Design review of a minibinder against a Nitrosopumilaceae response regulator receiver domain

The target was a response regulator receiver domain protein from Nitrosopumilaceae, and the binder was a helical protein of 64 residues.

Target sequence: MSKKFPIVLIIDDAQKFREFCEFVIKRTTKWIRVYVAKDGLEGLKMYEQYEPDLILLDLNMPKVDGFDVLKYIIKKDKNTKIIVTTSYDDSQENINRVIKLGAISFLAKPMNHIILMKTVSDALYNGKTTGLNNVKSTVSNLH

Starting binder: MSLVEEIAMFMIFILKAQFPDISQEELRKEIIETLKENFEDMKKEGASEEALKEVGDYLKSIEN

Here is the predicted structure of the unmutated complex.
Amino acid sequence: MSKKFPIVLIIDDAQKFREFCEFVIKRTTKWIRVYVAKDGLEGLKMYEQYEPDLILLDLNMPKVDGFDVLKYIIKKDKNTKIIVTTSYDDSQENINRVIKLGAISFLAKPMNHIILMKTVSDALYNGKTTGLNNVKSTVSNLH
Amino acid sequence: MSLVEEIAMFMIFILKAQFPDISQEELRKEIIETLKENFEDMKKEGASEEALKEVGDYLKSIEN
Repeated sequence: MSKKFPIVLIIDDAQKFREFCEFVIKRTTKWIRVYVAKDGLEGLKMYEQYEPDLILLDLNMPKVDGFDVLKYIIKKDKNTKIIVTTSYDDSQENINRVIKLGAISFLAKPMNHIILMKTVSDALYNGKTTGLNNVKSTVSNLH
Repeated sequence: MSLVEEIAMFMIFILKAQFPDISQEELRKEIIETLKENFEDMKKEGASEEALKEVGDYLKSIEN
């Protein structure tokens, strides 16, 4: 019953990014739940509490190393979908490291709402650009 | 494709993923309801007249 709607957890110390993700996802659908955590410790507590289907994880957070958060979650469930959010300051070495540790991909900040929703939808529903193309014909049929 | 049309594409995609047997009439009804809620929220938040017009025009195009 509780897994009827997938859950996205945003673990990022940037308030603007957390607000952006909440705003965009909630405006697009009421069938995806969004939780936000301001740091790694809060993120791990929410991970245990909500069992999210997708995690957007920032590496550059105070207090708890984002690499340690990633390792902890993957160790508990290697199939947890984790996308690491990166900035211009993130090294290619760190990006390669998170993929080796088990992140499914990375997502560069800043991004617009289209890139965010495509990333989230693809991860949650194993969707492809083909799925959105099929929806395009359905949109025209709404009239 | 306009911004509101792109949002509607994601609405449809997610609805079909969550409710595979959803009819086109139910899809249309749910999309209209969601866009109306967004429109009212946009007004409360002080969205630009251009943004409000874009959503409003799209709603008119699918409500009739």

The site combined the target's helical stretch from H113 to Y125, its C-terminal segment around V135, T138 and L142, and a patch running from R27 to W31. The starting binder presented mainly its first helix to this surface, with further contacts from its second. All structures here were predicted, and the binding outcomes were computed from their interfaces rather than measured. Each variant was made from the baseline, the best design up to that point, and compared with it.

1. When it came to F10→H/Q18→S, predicted binding got worse. Binder F10 had rested against target I114, M117 and K118, and binder Q18 had hydrogen-bonded to target Y125. The variant could not be placed reliably, so its contacts were unknown. A polar ring may have suited the largely hydrophobic patch poorly, or serine may have been too short to reach the tyrosine. The starting design remained the baseline.

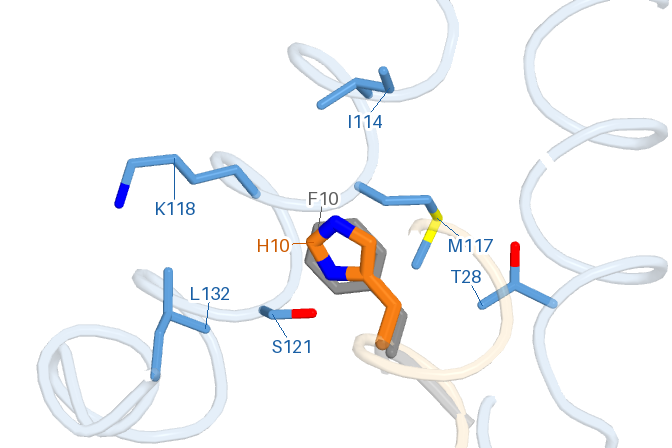
Binder F10→H near target I114, M117 and K118, with the old side chain gray, the new one orange and target residues blue. Each close-up shows one of several predicted models, with close polar atoms joined by dashes; the text counts only contacts that most of the models share.

2. For the E6→A/Q18→Y variant, predicted binding deteriorated sharply. Binder E6 had touched target I114, and Q18 had supplied the hydrogen bond to target Y125. Again no dependable binding mode emerged, and neither replacement was kept. Both variants that removed Q18 had lost ground, hinting that its amide mattered, although each carried another change.

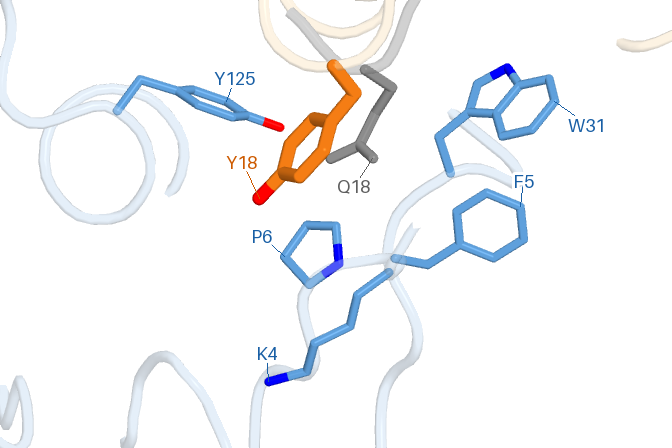
Binder Q18→Y with target F5, W31 and Y125.

3. A quick pass on I12→L/I62→V suggested that it hurt binding badly. Binder I12, in the first helix, had nestled against target V135, T138 and V139, while I62, in the third, only grazed target L142. The variant's placement was uncertain, and it was dropped. Leucine branches farther from the backbone than isoleucine and may have fitted poorly, but its effect was not isolated.

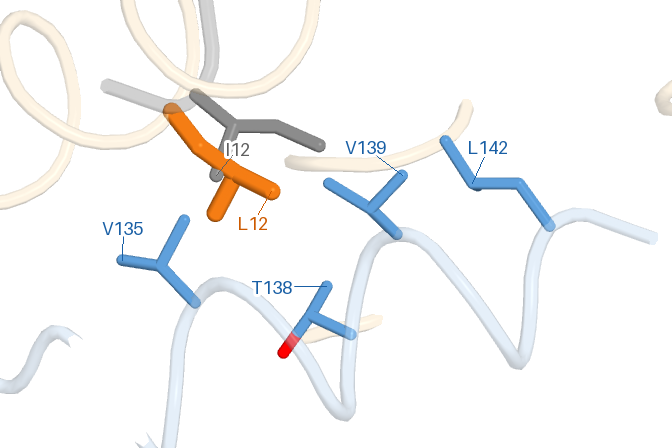
Binder I12→L with target V135, T138, V139 and L142.

4. Against the baseline, R28→E/E45→A likely lost on predicted binding. In the binder's second helix, R28 had hydrogen-bonded to the backbone of target L142, and E45 had formed a salt bridge with target R27. Glutamate cannot donate that hydrogen bond and alanine cannot pair with arginine, so either loss could have contributed. The model gave no trustworthy arrangement to check, and the baseline stood.

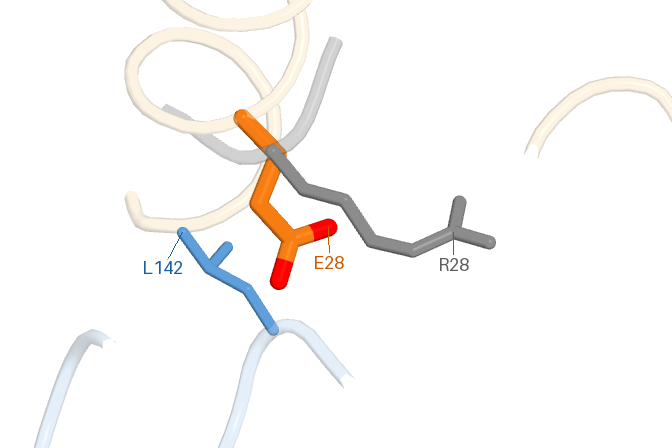
Binder R28→E beside target L142.

5. In the F10→I variant, the modelled interaction with the target was strengthened. Binder I10 retained contact with target M117 and K118 but gave up I114. Nearby, binder E6 gained a salt bridge to target K118, and binder I14 reached target S121. A smaller side chain that was still hydrophobic plausibly let the helix settle better, which would also fit the earlier result with histidine. This variant became the baseline.

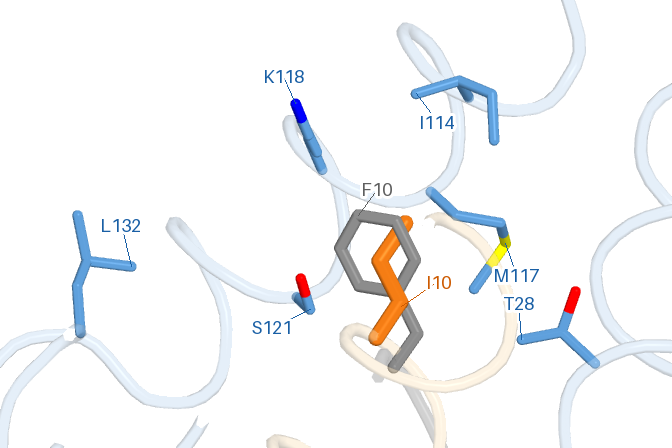
Binder F10→I with target I114, M117, K118 and S121.

6. M9→A/A17→M, compared with the baseline, produced tighter predicted binding. Binder M9 had by then lain across target V135, K136 and V139, whereas alanine made no lasting contact. Binder M17 leaned on target Y125, as A17 had. The methionine at position 9 was evidently dispensable in this pairing, but the contacts did not explain the gain. Both replacements were carried forward.

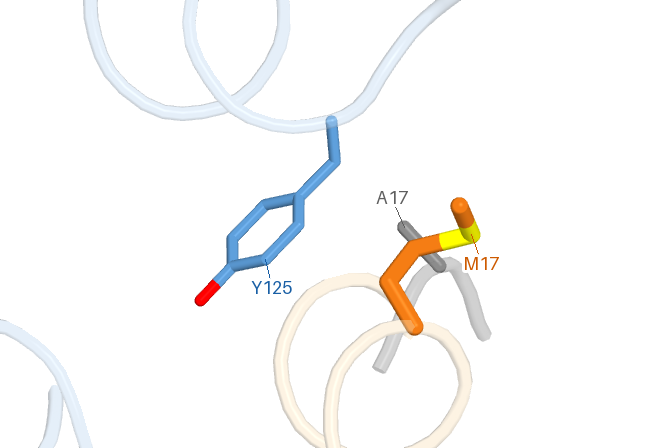
Binder A17→M beside target Y125.

7. With L3→D/E6→Q, predicted binding got better. Near the binder's N-terminus, D3 kept leucine's contact with target I114 but lost H113. Binder Q6 also stayed against target I114, without glutamate's salt bridge to K118. Aspartate near the start of a helix can stabilize it, which might have helped, since the contacts alone offered no reason for an improvement. The pair entered the baseline.

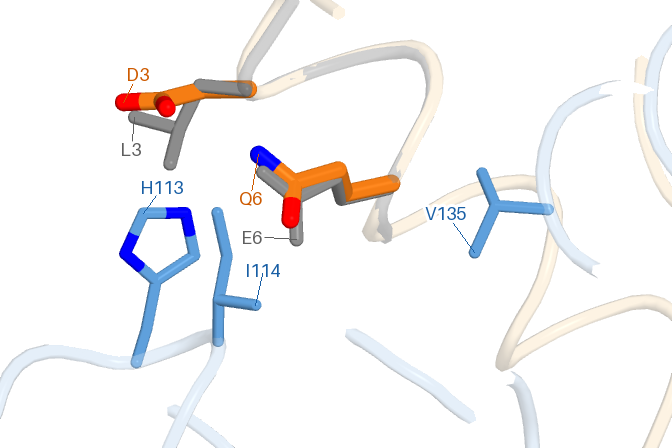
Binder L3→D/E6→Q near target H113, I114 and V135, with the old binder laid onto the new pose.

8. For the Q6→F/M42→Y variant, predicted binding deteriorated severely. Binder F6 added target V135 to its contact with I114, and binder Y42 met target F23, where methionine had only brushed R27. Elsewhere, binder D41 gained a salt bridge with target R27 and I62 reached target L142, while Y58 left target V139. The rings may have shifted the binder unfavorably despite their new contacts. The variant was set aside.

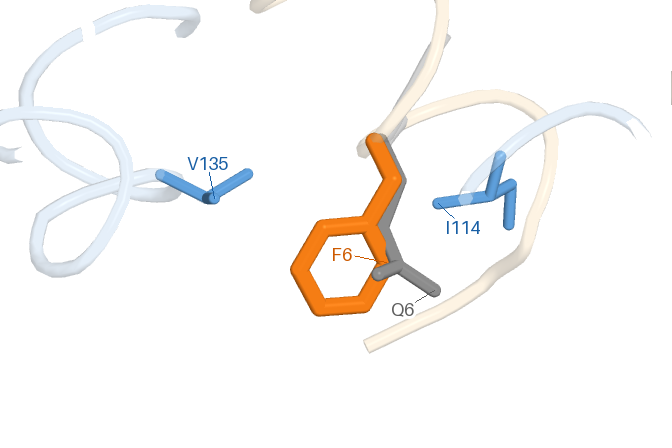
Binder Q6→F with target I114 and V135.

9. On a quick pass, M1→I/M11→Q seemed binding-neutral in the model. Binder I1 touched target V135 and K136, as methionine had. Binder Q11 stayed against target T28 and added a hydrogen bond to its backbone. Other contacts moved both ways: binder Q6 bonded to target K118, for example, while I7 left target M117. The added hydrogen bonds brought no net advantage, and the baseline was unchanged.

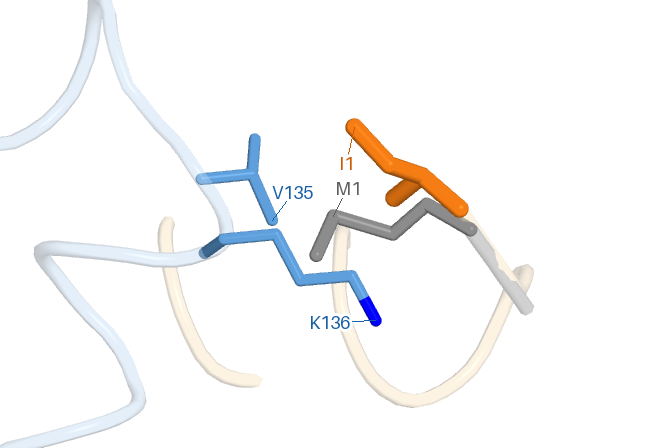
Binder M1→I beside target V135 and K136.

10. Against the baseline, Y58→E/I62→M likely lost on computed binding. In the binder's third helix, Y58 had lain against target V139 and I62 against target H143. Neither new side chain held a consistent contact, and a new salt bridge from binder D41 to target R27 apparently did not compensate. This suggested that packing against the target's C-terminal segment was useful. Neither replacement was retained.

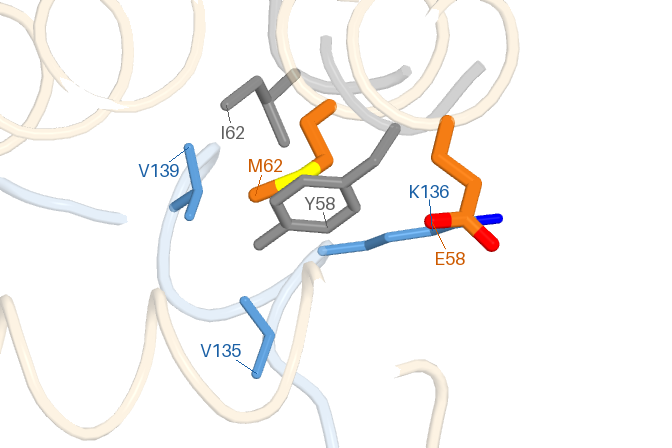
Binder Y58→E/I62→M with target V135, K136 and V139, the old binder laid onto the new pose.

11. In the I12→V/E37→K variant, the predicted interaction was strengthened. Binder V12 preserved isoleucine's contacts with target T138 and L142, although binder I7 slipped off target M117. Position 37, in the second helix, had no stable contact with either charge. Valine keeps the β-branching that leucine lacked in variant 3, so shape may have mattered, though an indirect effect of the lysine was also possible. Both replacements were adopted.

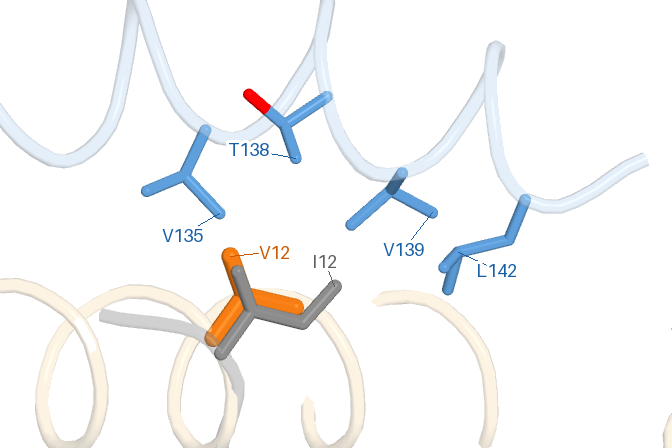
Binder I12→V with target V135, T138, V139 and L142.

12. M17→G/E54→D, relative to the baseline, produced tighter modelled binding. Binder M17 had pressed against target Y125, whereas glycine only skimmed Y125 and K128. Position 54, in the third helix, had no sustained contact before or after. The contacts did not account for the gain, but they showed that bulk at position 17 was not required, despite methionine's part in variant 6. This became the new baseline.

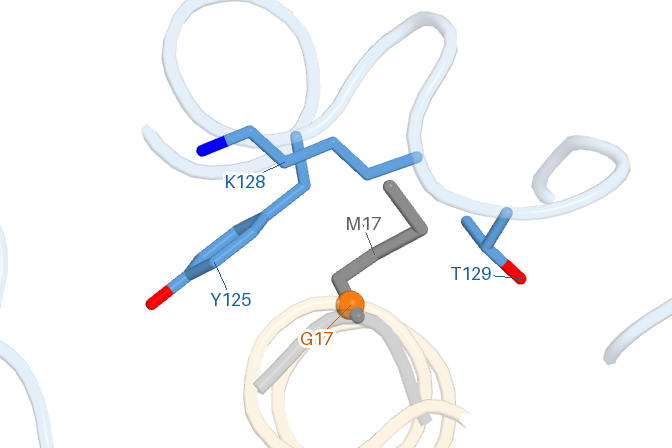
Binder M17→G with target Y125, K128 and T129.

13. When it came to E5→V, predicted binding stayed about where it was. Glutamate and valine alike made only glancing contact with target V139, and binder E45 lost its contact with target F23. Position 5 was probably too peripheral for a hydrophobic side chain to pay off. E5 was kept.

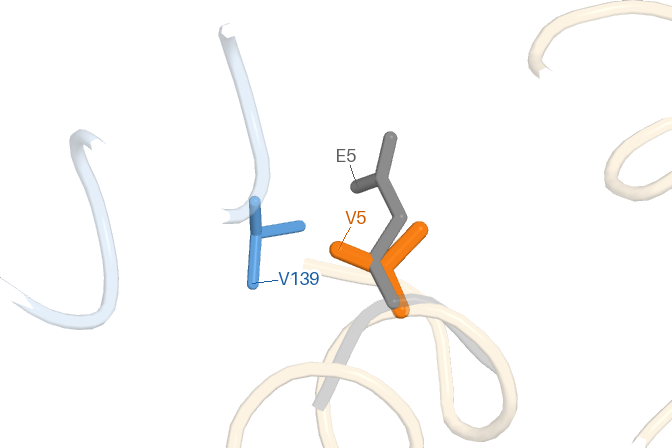
Binder E5→V near target V139.

14. For the M11→L/R28→K variant, modelled binding deteriorated. Binder L11 touched target T29 as well as T28, and binder K28 kept the backbone hydrogen bond to target L142 while also lying against that residue. Binder I62 reached target L142 too, but D3 left target I114 and N38 lost its hydrogen bond to the backbone of target R27. These distant losses may have outweighed the gains, and the baseline was retained.

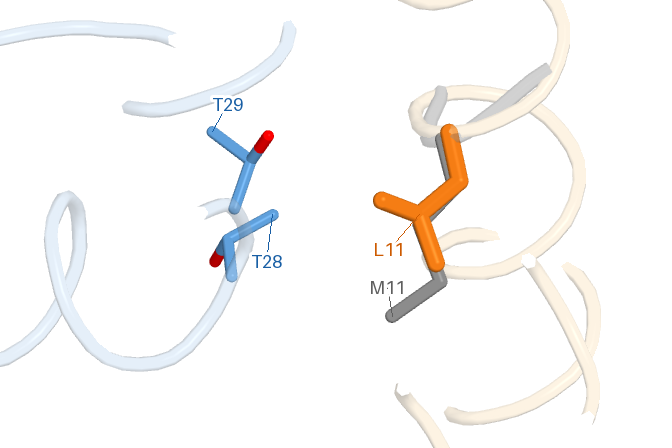
Binder M11→L beside target T28 and T29.

15. A quick pass on S61→G suggested little change in predicted binding. Binder S61, in the third helix, had hardly met target H143, while glycine formed a hydrogen bond to it through the binder backbone. Binder R28 meanwhile lost its bond to the backbone of target L142. The exchange appeared to cancel out, and S61 stayed.

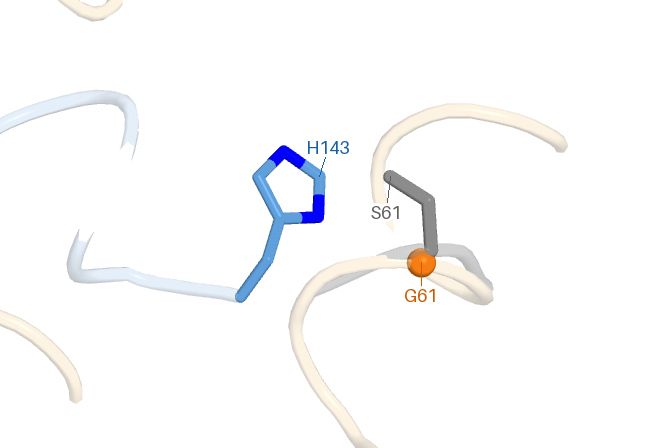
Binder S61→G beside target H143.

16. Against the baseline, I14→E/M42→I likely lost heavily on predicted binding. Binder I14 had sat among target T29, I32, S121 and Y125, while M42 lay at the fringe near target R27. No reliable complex was obtained. Burying a carboxylate in that enclosed, uncharged pocket seemed the likelier cause, although both variants that changed M42 had fared badly. The pair was discarded.

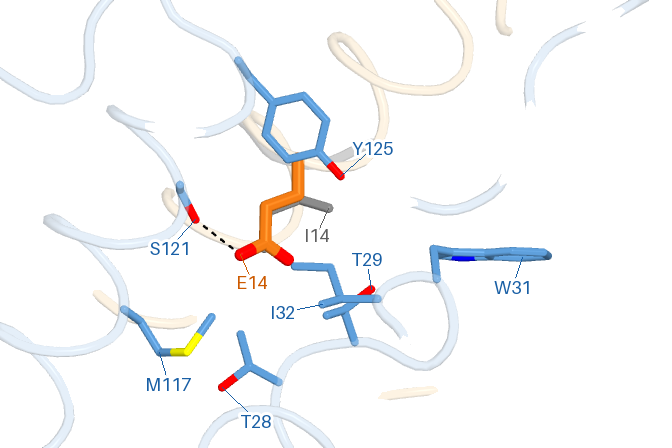
Binder I14→E with target T29, W31, I32, S121 and Y125.

17. In the F19→V/E30→D variant, the predicted interaction was greatly weakened. Binder F19, in the loop after the first helix, had rested on target K3 and W31, while binder E30 lightly touched target K30 and W31. The variant's position on the target was unresolved. Valine probably could not cover the tryptophan as an aromatic ring did, though the shorter acid may have contributed. The baseline stood.

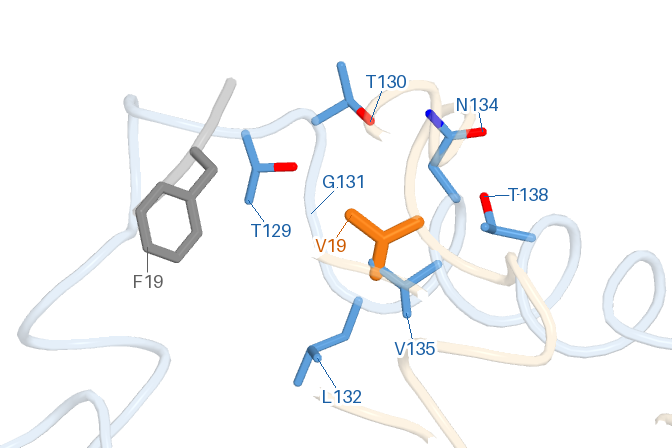
Binder F19→V with target L132, N134, V135 and T138, the variant laid onto the earlier design's pose.

The best design overall was variant 12, which carried L3→D/E6→Q/M9→A/F10→I/I12→V/A17→G/E37→K/E54→D. Its predicted binding was far better than that of the starting design, and its interface was modelled with confidence.

Final binder: MSDVEQIAAIMVFILKGQFPDISQEELRKEIIETLKKNFEDMKKEGASEEALKDVGDYLKSIEN

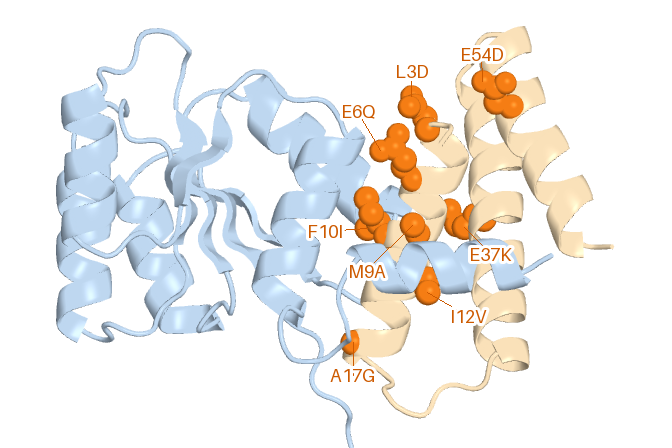
The whole final complex, with the target pale blue, the binder pale orange and the side chains that differ from the start shown as orange spheres.

The predictions favored a first helix with compact, branched hydrophobic side chains: I10 against target M117 and K118, V12 against target T138 and L142, and I14 in the pocket beside target Y125. Of the improvements, only isoleucine at position 10 was established by a single replacement. Binder F13, never varied, spanned target S121, D122, Y125, L132 and V135, while binder L15 and F19 covered target W31. Small residues sufficed at binder positions 9 and 17, and polar ones at 3 and 6.

Around this core, the favored design held polar links from binder Q6 to target K118, K16 to target T138, Q18 to target Y125 and the K4 backbone, R28 to the target L142 backbone, and N38 and E45 to target R27. Binder I31 and I62 added hydrophobic contact at the target's C-terminal end.

With the caution that these changes were all tested in pairs, the predictions argued against a charge at binder position 14, a polar ring at 10, leucine at 12, and added aromatic bulk at 6 and 42. They also disfavored giving up Q18, F19, the R28 and E45 links, or the third helix's packing. Extra contacts at the rim were not enough by themselves to improve predicted binding.